# Side-chain replacements in a minibinder against ribosomal protein bL17

A protein rich in lysine and arginine poses an awkward problem for a binder. Its long, charged side chains are flexible and well hydrated, so a partner must make up for the water it displaces, and opposite charge alone seldom specifies a single fit. The target here was such a protein, the large ribosomal subunit protein bL17 from Eubacteriales, and the starting binder was an acidic, three-helix design of 76 residues.

Target sequence: MAKYRKLSRTSSQRKALLRGQVTALLANGKIVTTEAKAKEVRKIAERLIAKAVKEKDNYEEIVVKAKVPCRDENGKRIKEVVDGKKVARYDLVDKTIKKDLPSRYHVRKEINKVLYTVTEGTKKKDRHKVDLCDKLFGEYAEKYATRNGGYTRIVKIGQRKGDGALEVILELV

Starting binder: DDEDEIDEEDFRFTYMFFELQLRAMGFTDEEAARLFEKAVKQFRKRYPDDGSGEEFFEFIMKFIEDFRDEYEREHQ

Backbone model:
Amino acid sequence: MAKYRKLSRTSSQRKALLRGQVTALLANGKIVTTEAKAKEVRKIAERLIAKAVKEKDNYEEIVVKAKVPCRDENGKRIKEVVDGKKVARYDLVDKTIKKDLPSRYHVRKEINKVLYTVTEGTKKKDRHKVDLCDKLFGEYAEKYATRNGGYTRIVKIGQRKGDGALEVILELV
Amino acid sequence: DDEDEIDEEDFRFTYMFFELQLRAMGFTDEEAARLFEKAVKQFRKRYPDDGSGEEFFEFIMKFIEDFRDEYEREHQ
């Protein structure tokens, strides 16, 4: 008797696992799953990659003023006393940043709706998000710039011992 | 008499994803396993009828977020 799986009542609830699997694929380059699930994940992942490749250069560079903390030779922030309080000292520097043009910004929003956040570090000052959107526009878009689809492959592993389902590796090419 | 269980595939992936997140935060496999058991107990309490695999994954993602924030407060 096949295992019974309750159907989700909303599309967002049905997509949670798929979003997780797409996130894991793009973060780690591969996942292990069943063939049926791999085909679903592939569809979403390749669509995101294709959109990122198409829009990878659709930005303009602009110069902005950015605050950079003043640091001593040991890497510690220099602080000044202002109105009886210690405050960090900052320099204003010119910084070139990439500003998305509208179509690229739209793709960024789509990617962020699909992917879960992956956060490294436990301390607040050391915590940072792994920016999978920037990975897509950068590393993956460059890697796949000359490829017309086919950004993933499915490699059959074999049947599981328990339920006999066909396991596969879904990986980025 | 129907067993409304979370699919083994969904459960296994959810555990792997939980482990991935905890390792990124610097926890060992043993610590991740212990925390996962705690999360499963909380899920069963909230979803006495077992819920769906989608609900389980969403719950586990919420648990990770809450745990991370609480851990930081306790270990500042």

All structures and outcomes were computed, and none was measured in an assay. In each trial, a script made replacements in the best design so far, called the parent. The starting design had no reliably modelled position on the target.

## Trial 1: F17K + D69Q

F17K + D69Q was predicted to diminish binding. The pair put a positive charge in place of an aromatic ring in the binder's first helix and removed an acid from its third. Neither parent nor variant docked convincingly, so contacts could not explain the decline.

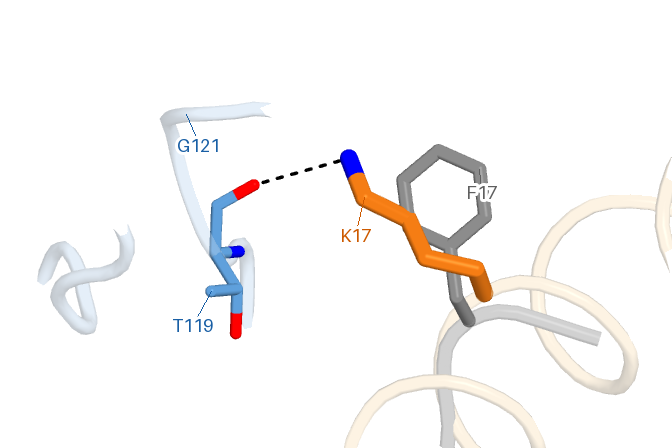
F17K near target Thr119 and Gly121, with the old binder laid onto the new pose; in close-ups the old side chain is gray, the new one orange and the target's residues blue. Dashes in these pictures mark polar contacts in a single prediction; the text follows the consensus of the predictions, so the two can differ.

## Trial 2: F17Q + E54L

Predicted binding also diminished with F17Q + E54L. Binder position 17 became polar but neutral, while an acid in the third helix became hydrophobic. The placement stayed uncertain, and the starting design remained the parent.

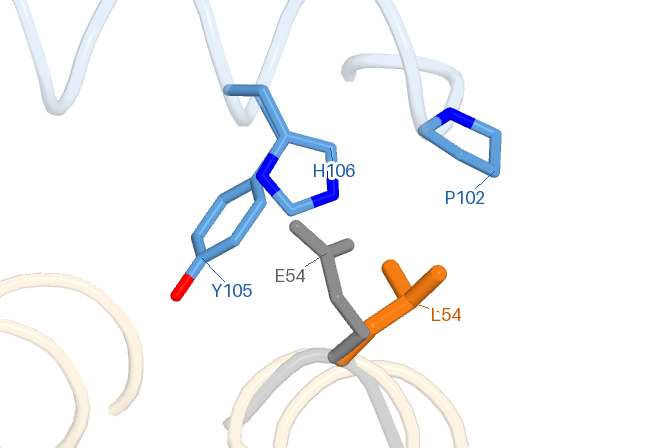
E54L with target Pro102, Tyr105 and His106, the old binder laid onto the new pose.

## Trial 3: F17M + F27Y

F17M + F27Y was likewise predicted to diminish binding. These were milder changes, as methionine kept binder position 17 hydrophobic and tyrosine merely added a hydroxyl to a loop residue. Again there was no dependable interface to interpret.

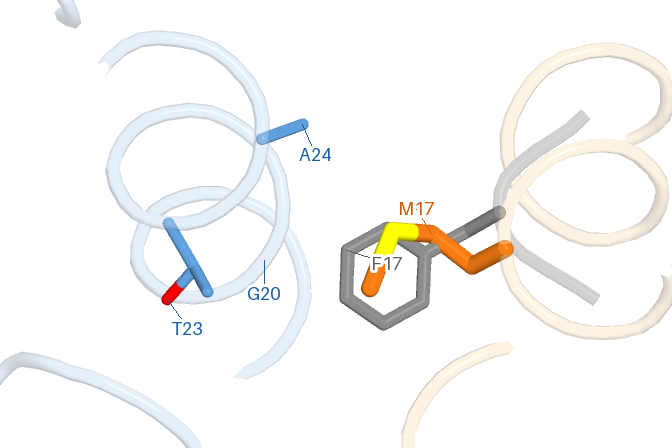
F17M with target Gly20, Thr23 and Ala24.

## Trial 4: E8P + E54L + E72D

The combination E8P + E54L + E72D diminished predicted binding. It introduced a proline early in the binder's first helix, and removed one acid and shortened another in the third. Without a trustworthy pose, the cause remained unknown.

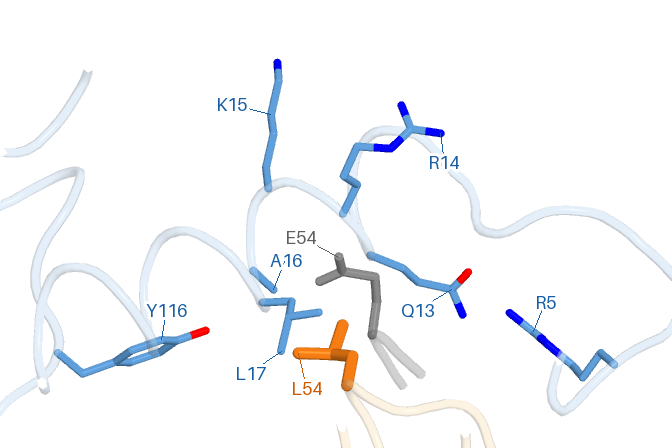
E54L with target Arg5, the stretch from Gln13 to Leu17, and Tyr116.

## Trial 5: L20A + A24G

L20A + A24G was predicted to boost binding and became the parent. A credible pose now emerged, in which binder Ala20 grazed target Thr119 and binder Gly24 formed a backbone-to-backbone hydrogen bond with target Gly121. Trimming these side chains, a turn apart in the first helix, plausibly let the target's loop come closer, although their separate contributions were not tested.

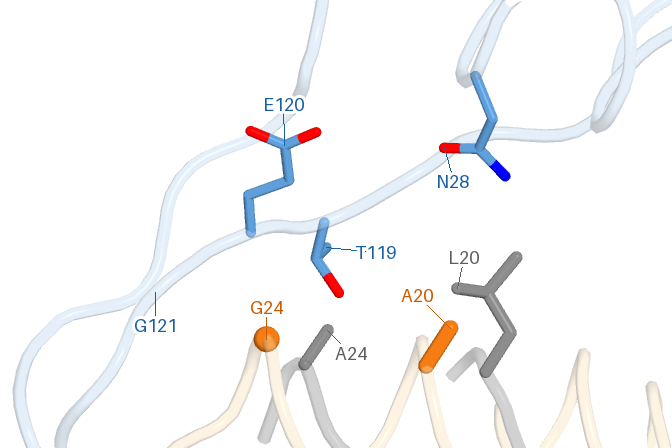
A24G and L20A with target Asn28, Thr119, Glu120 and Gly121.

## Trial 6: E54R + E58L

With E54R + E58L, predicted binding diminished sharply. In the parent, binder Glu54 had hydrogen-bonded to the backbone of target Ala16 and Leu17, and both glutamates had rested against Ala16. The variant had no reliable pose. A carboxylate can accept hydrogen bonds from backbone amides, whereas arginine cannot and may be repelled by a basic surface, but the loss of Glu58 could also have mattered.

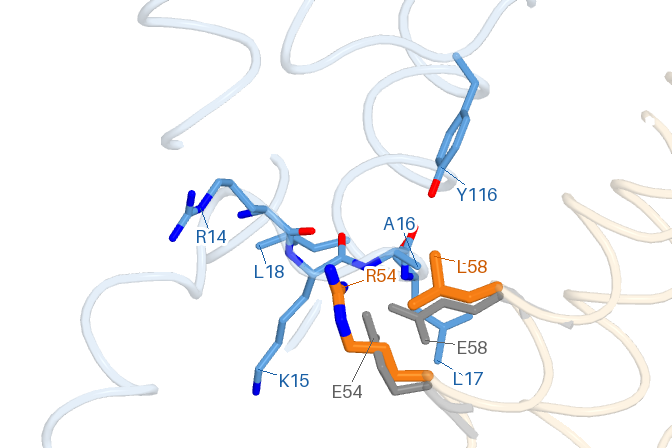
E54R and E58L with target Arg14 to Leu18 and Tyr116, the variant laid onto the earlier design's pose.

## Trial 7: F13T + R68A

F13T + R68A was predicted to diminish binding greatly, and the pose was no longer dependable. Binder Phe13 had lain across Gly20, Gln21 and Ala24 of a target helix, while binder Arg68 had only brushed target Thr119. Glycine and alanine leave a shallow surface that a ring can cover, and threonine was probably too small to do so.

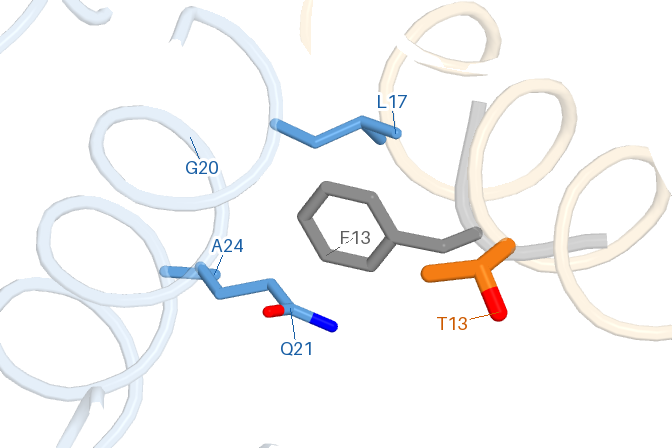
F13T with target Leu17, Gly20, Gln21 and Ala24, the variant laid onto the earlier design's pose.

## Trial 8: H75D

On its own, H75D was predicted to boost binding, and it was carried forward. Binder His75, at the end of the third helix, had made no persistent contact with the target. Asp75 lay against target Lys124 in a shifted pose. A negative charge presumably suited this basic loop, although the contact at this stage was packing rather than a salt bridge.

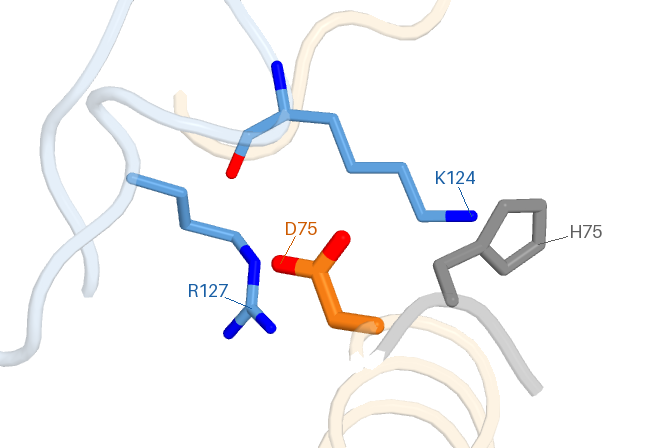
H75D with target Lys124 and Arg127, the old binder laid onto the new pose.

## Trial 9: E9A + T28S + D49K

Predicted binding was boosted by E9A + T28S + D49K, which became the parent. Binder Glu9 had hydrogen-bonded to target Thr33 and the Thr34 backbone and formed salt bridges with Lys37 and Arg160, whereas Ala9 only skimmed this region. Binder Lys49 gave up the contact of Asp49 with target Lys3, and position 28 had no steady contact in either form.

These losses did not explain the gain, but the pose also moved. Binder Phe13 reached target Leu17, and binder Phe17 exchanged target Ala24 for Tyr116. Binder Gln21 left target Val118 and Thr119, and binder Asp7 came near the like charge of target Asp163. The new seating may have been worth more than the polar contacts surrendered.

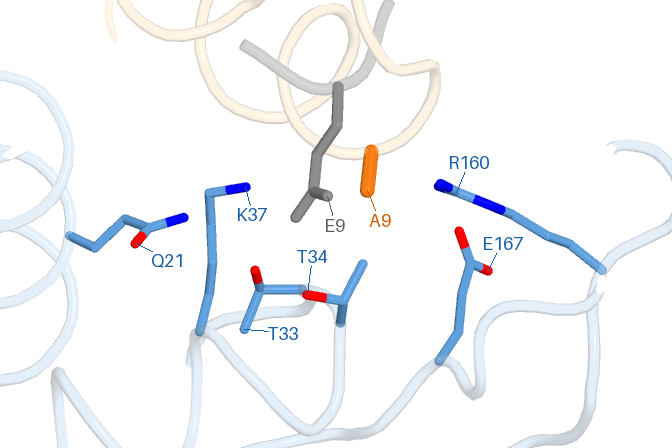
E9A with target Gln21, Thr33, Thr34, Lys37, Arg160 and Glu167.

## Trial 10: G24A + F63Y

G24A + F63Y diminished predicted binding. Binder Gly24 had lightly touched target Thr119 to Gly121 and Arg127, while Ala24 made a backbone hydrogen bond with Gly121. Binder position 63 stayed off the interface.

The pose shifted, restoring the earlier contacts of binder Phe17 with target Ala24 and of binder Gln21 with target Val118 and Thr119. In exchange, Phe17 left target Tyr116, Gln21 lost its bond to the target Thr117 backbone, and binder Glu54 lost a salt bridge with target Lys37. The added methyl group may have prompted this rearrangement, though an indirect effect of Tyr63 could not be excluded.

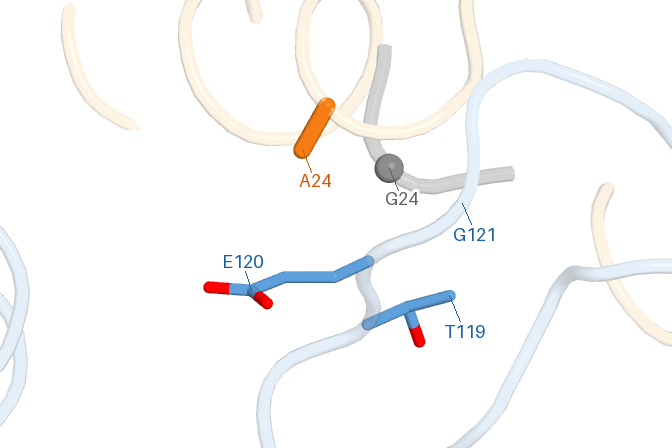
G24A with target Thr119, Glu120 and Gly121.

## Trial 11: F17Y + Q21N + E58Q

A large drop was computed for F17Y + Q21N + E58Q, which diminished binding and left no credible pose. Binder Phe17 had packed against target Gly20, Thr23 and Tyr116, binder Gln21 had bonded to the target Thr117 backbone, and binder Glu58 had rested on target Gln13 and Ala16. Each replacement looked conservative, yet burying a hydroxyl, shortening an amide's reach or removing a charge could each have been costly.

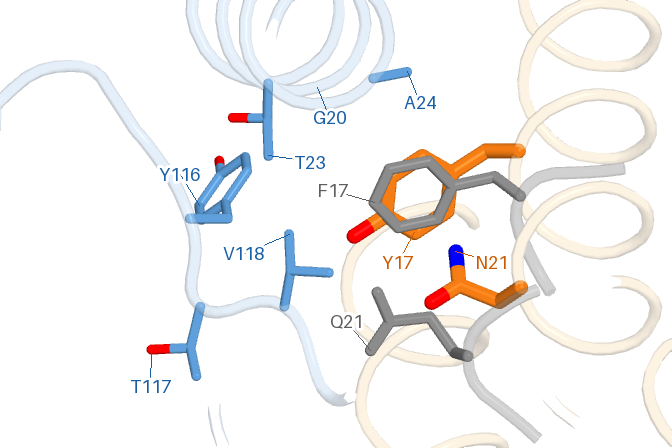
F17Y and Q21N with target Gly20, Thr23, Ala24 and Tyr116 to Val118.

## Trial 12: D7P + R46K + D75N

D7P + R46K + D75N was predicted to diminish binding. Binder Asp7 had formed a salt bridge with target Arg160, despite lying near target Asp163, and Pro7 merely grazed Asp163. Binder Asn75 lost the contact with target Lys124, while position 46 had no lasting contact before or after. The result was consistent with both aspartates being useful beside basic residues, but did not separate them.

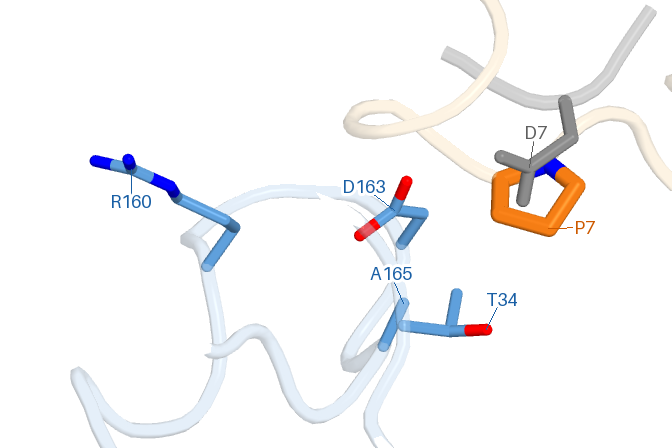
D7P with target Thr34, Arg160, Asp163 and Ala165.

## Trial 13: F13L + E54M + R68L

Predicted binding was greatly diminished by F13L + E54M + R68L, and the placement became unreliable. Binder Phe13 had covered target Leu17, Gly20, Gln21 and Ala24. Binder Glu54 had packed on target Gln13, Arg14 and Leu17 and paired with Lys37, while binder Arg68 had no stable contact. Hydrophobic character was apparently not enough, since leucine lacks the ring's flat face and methionine cannot form a salt bridge.

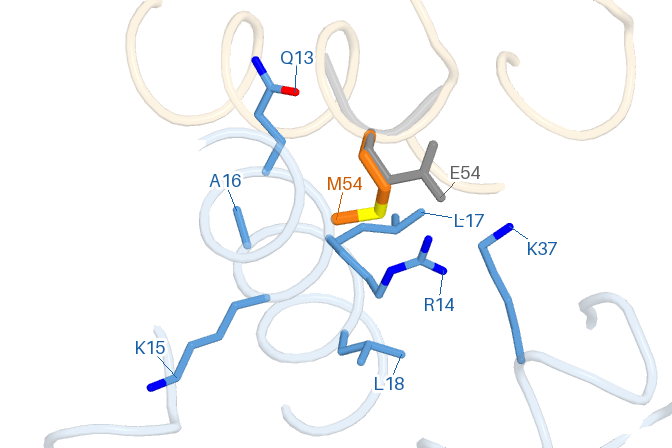
E54M with target Gln13 to Leu18 and Lys37, the variant laid onto the earlier design's pose.

## Trial 14: F13S + Q21M + R68Q

F13S + Q21M + R68Q was also predicted to diminish binding severely. Binder Ser13 hydrogen-bonded to target Gln21 but left the rest of the ring's footprint uncovered. Binder Met21 packed on target Val118 in place of the bond to Thr117, and binder Gln68 just reached target Thr119.

As the pose shifted, binder Met16 engaged target Asn28 and Lys30, but binder Glu54, Glu55 and Glu58 lost target Lys37, Gln13 and Ala16, respectively. Binder Glu8 also approached the like-charged target Glu167. Phe13 seemed to be an anchor, although every trial that replaced it also replaced Arg68.

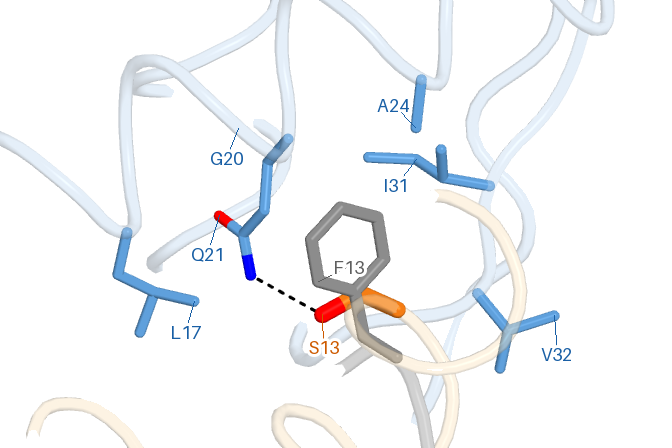
F13S with target Leu17, Gly20, Gln21, Ala24, Ile31 and Val32.

## Trial 15: E55A + M61N

E55A + M61N was predicted to boost binding greatly and became the parent. Binder Ala55 kept only a light touch on target Gln13, where Glu55 had packed, and binder Asn61 lay against target Tyr116 as Met61 had done. Elsewhere, binder Met25 and Arg68 gained contacts with target Thr119 and Thr117, respectively, while binder Phe17 left Tyr116 and binder Glu8 neared target Glu167. Smaller side chains may have let the third helix settle more closely, but the contacts did not clearly account for so large a gain.

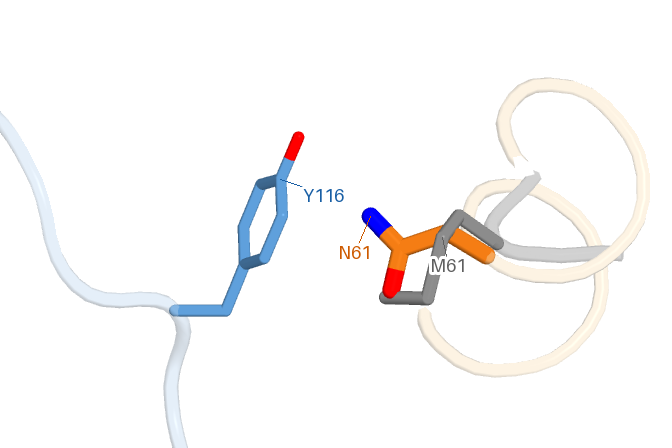
M61N with target Tyr116.

## Trial 16: E3L + Y71L

E3L + Y71L boosted predicted binding and was retained. Binder position 3 made no steady contact in either form. Binder Tyr71 had both packed on and hydrogen-bonded to target Arg127, and Leu71 kept only the packing, while binder Arg68 gained a hydrogen bond to the target Thr117 backbone. The hydroxyl therefore appeared dispensable, perhaps because the nonpolar stem of arginine offered leucine an adequate surface.

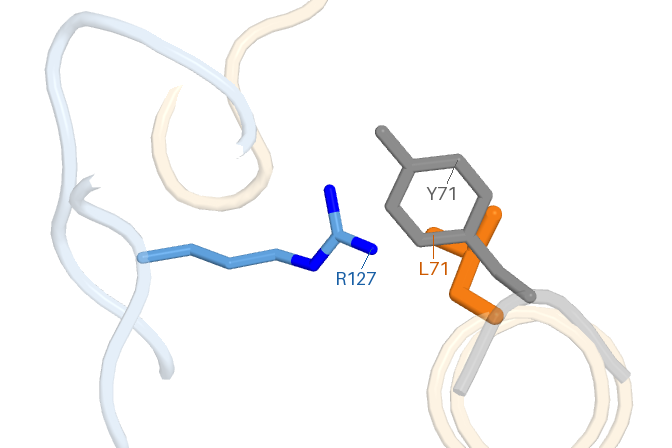
Y71L with target Arg127.

## Trial 17: Y47H + F57E

Y47H + F57E was predicted to diminish binding markedly. Binder Tyr47 had hydrogen-bonded to target Gln13, a contact that His47 did not keep. Binder Phe57 had packed among target Ala16, Leu17, Gly20 and Tyr116. The variant adopted a different pose, with Glu57 bonding to target Tyr105 and forming a salt bridge with Lys109. The cost of burying a carboxylate in the original nonpolar patch probably contributed to the move.

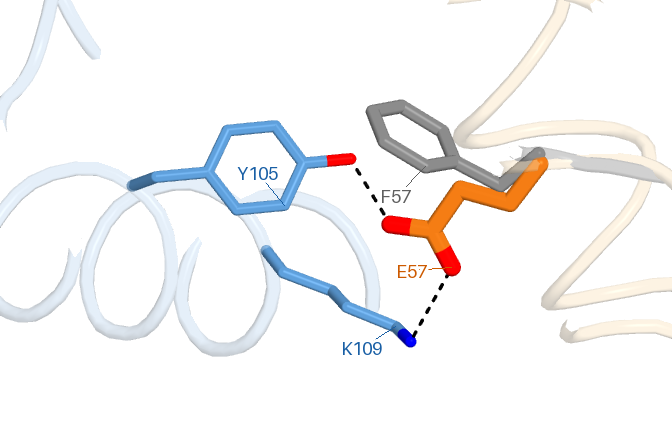
F57E with target Tyr105 and Lys109, the old binder laid onto the new pose.

## The final design and what the target favors

The best design came from trial 16 and carried E3L + E9A + L20A + A24G + T28S + D49K + E55A + M61N + Y71L + H75D. Its interface was modelled with confidence, and its predicted binding far exceeded that of the starting design.

Final binder: DDLDEIDEADFRFTYMFFEAQLRGMGFSDEEAARLFEKAVKQFRKRYPKDGSGEAFFEFINKFIEDFRDELEREDQ

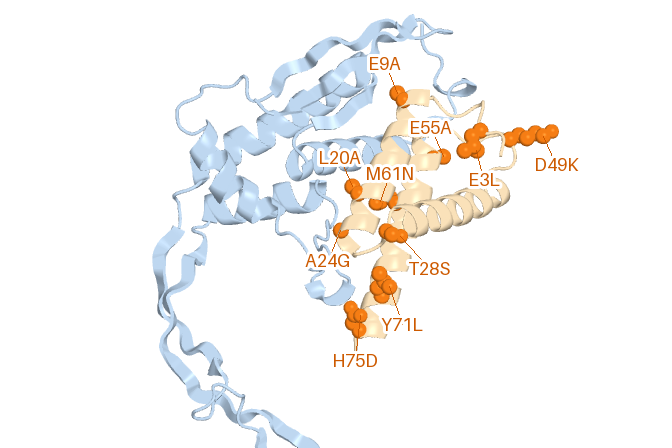
The final complex, with the target pale blue, the binder pale orange and the side chains that differ from the start as orange spheres.

The predictions favored an aromatic center, with binder Phe13, Phe17 and Phe57 gathered around target Gly20. Phe13 extended to target Ala24 and Ile31, and Phe57 to target Ala16 and Tyr116. Beside them, binder Tyr47, Glu54 and Glu58 met the target helix around Gln13.

Along the target loop from Tyr116 to Gly121, the predictions favored small residues at binder positions 20 and 24, and hydrogen-bond donors long enough to reach the Thr117 backbone, namely binder Gln21 and Arg68. Compact side chains suited binder positions 55 and 61, and binder Met25, Phe27 and Leu71 supplied nonpolar packing on target Thr119, Lys124 and Arg127, respectively.

Complementary charges completed the modelled interface. Binder Asp7, Asp10, Glu72 and Asp75 paired with target Arg160, Lys37, Lys129 and Arg127, respectively, and binder Arg12 with target Glu167. Only Asp75 was tested in isolation, so the other preferences remained inferences from grouped replacements or final contacts. On that evidence, the predictions argued against shrinking the central rings or making them polar, removing the acids at binder positions 54 and 58, crowding the target loop, or accepting a new hydrogen bond or salt bridge at the expense of the central packing.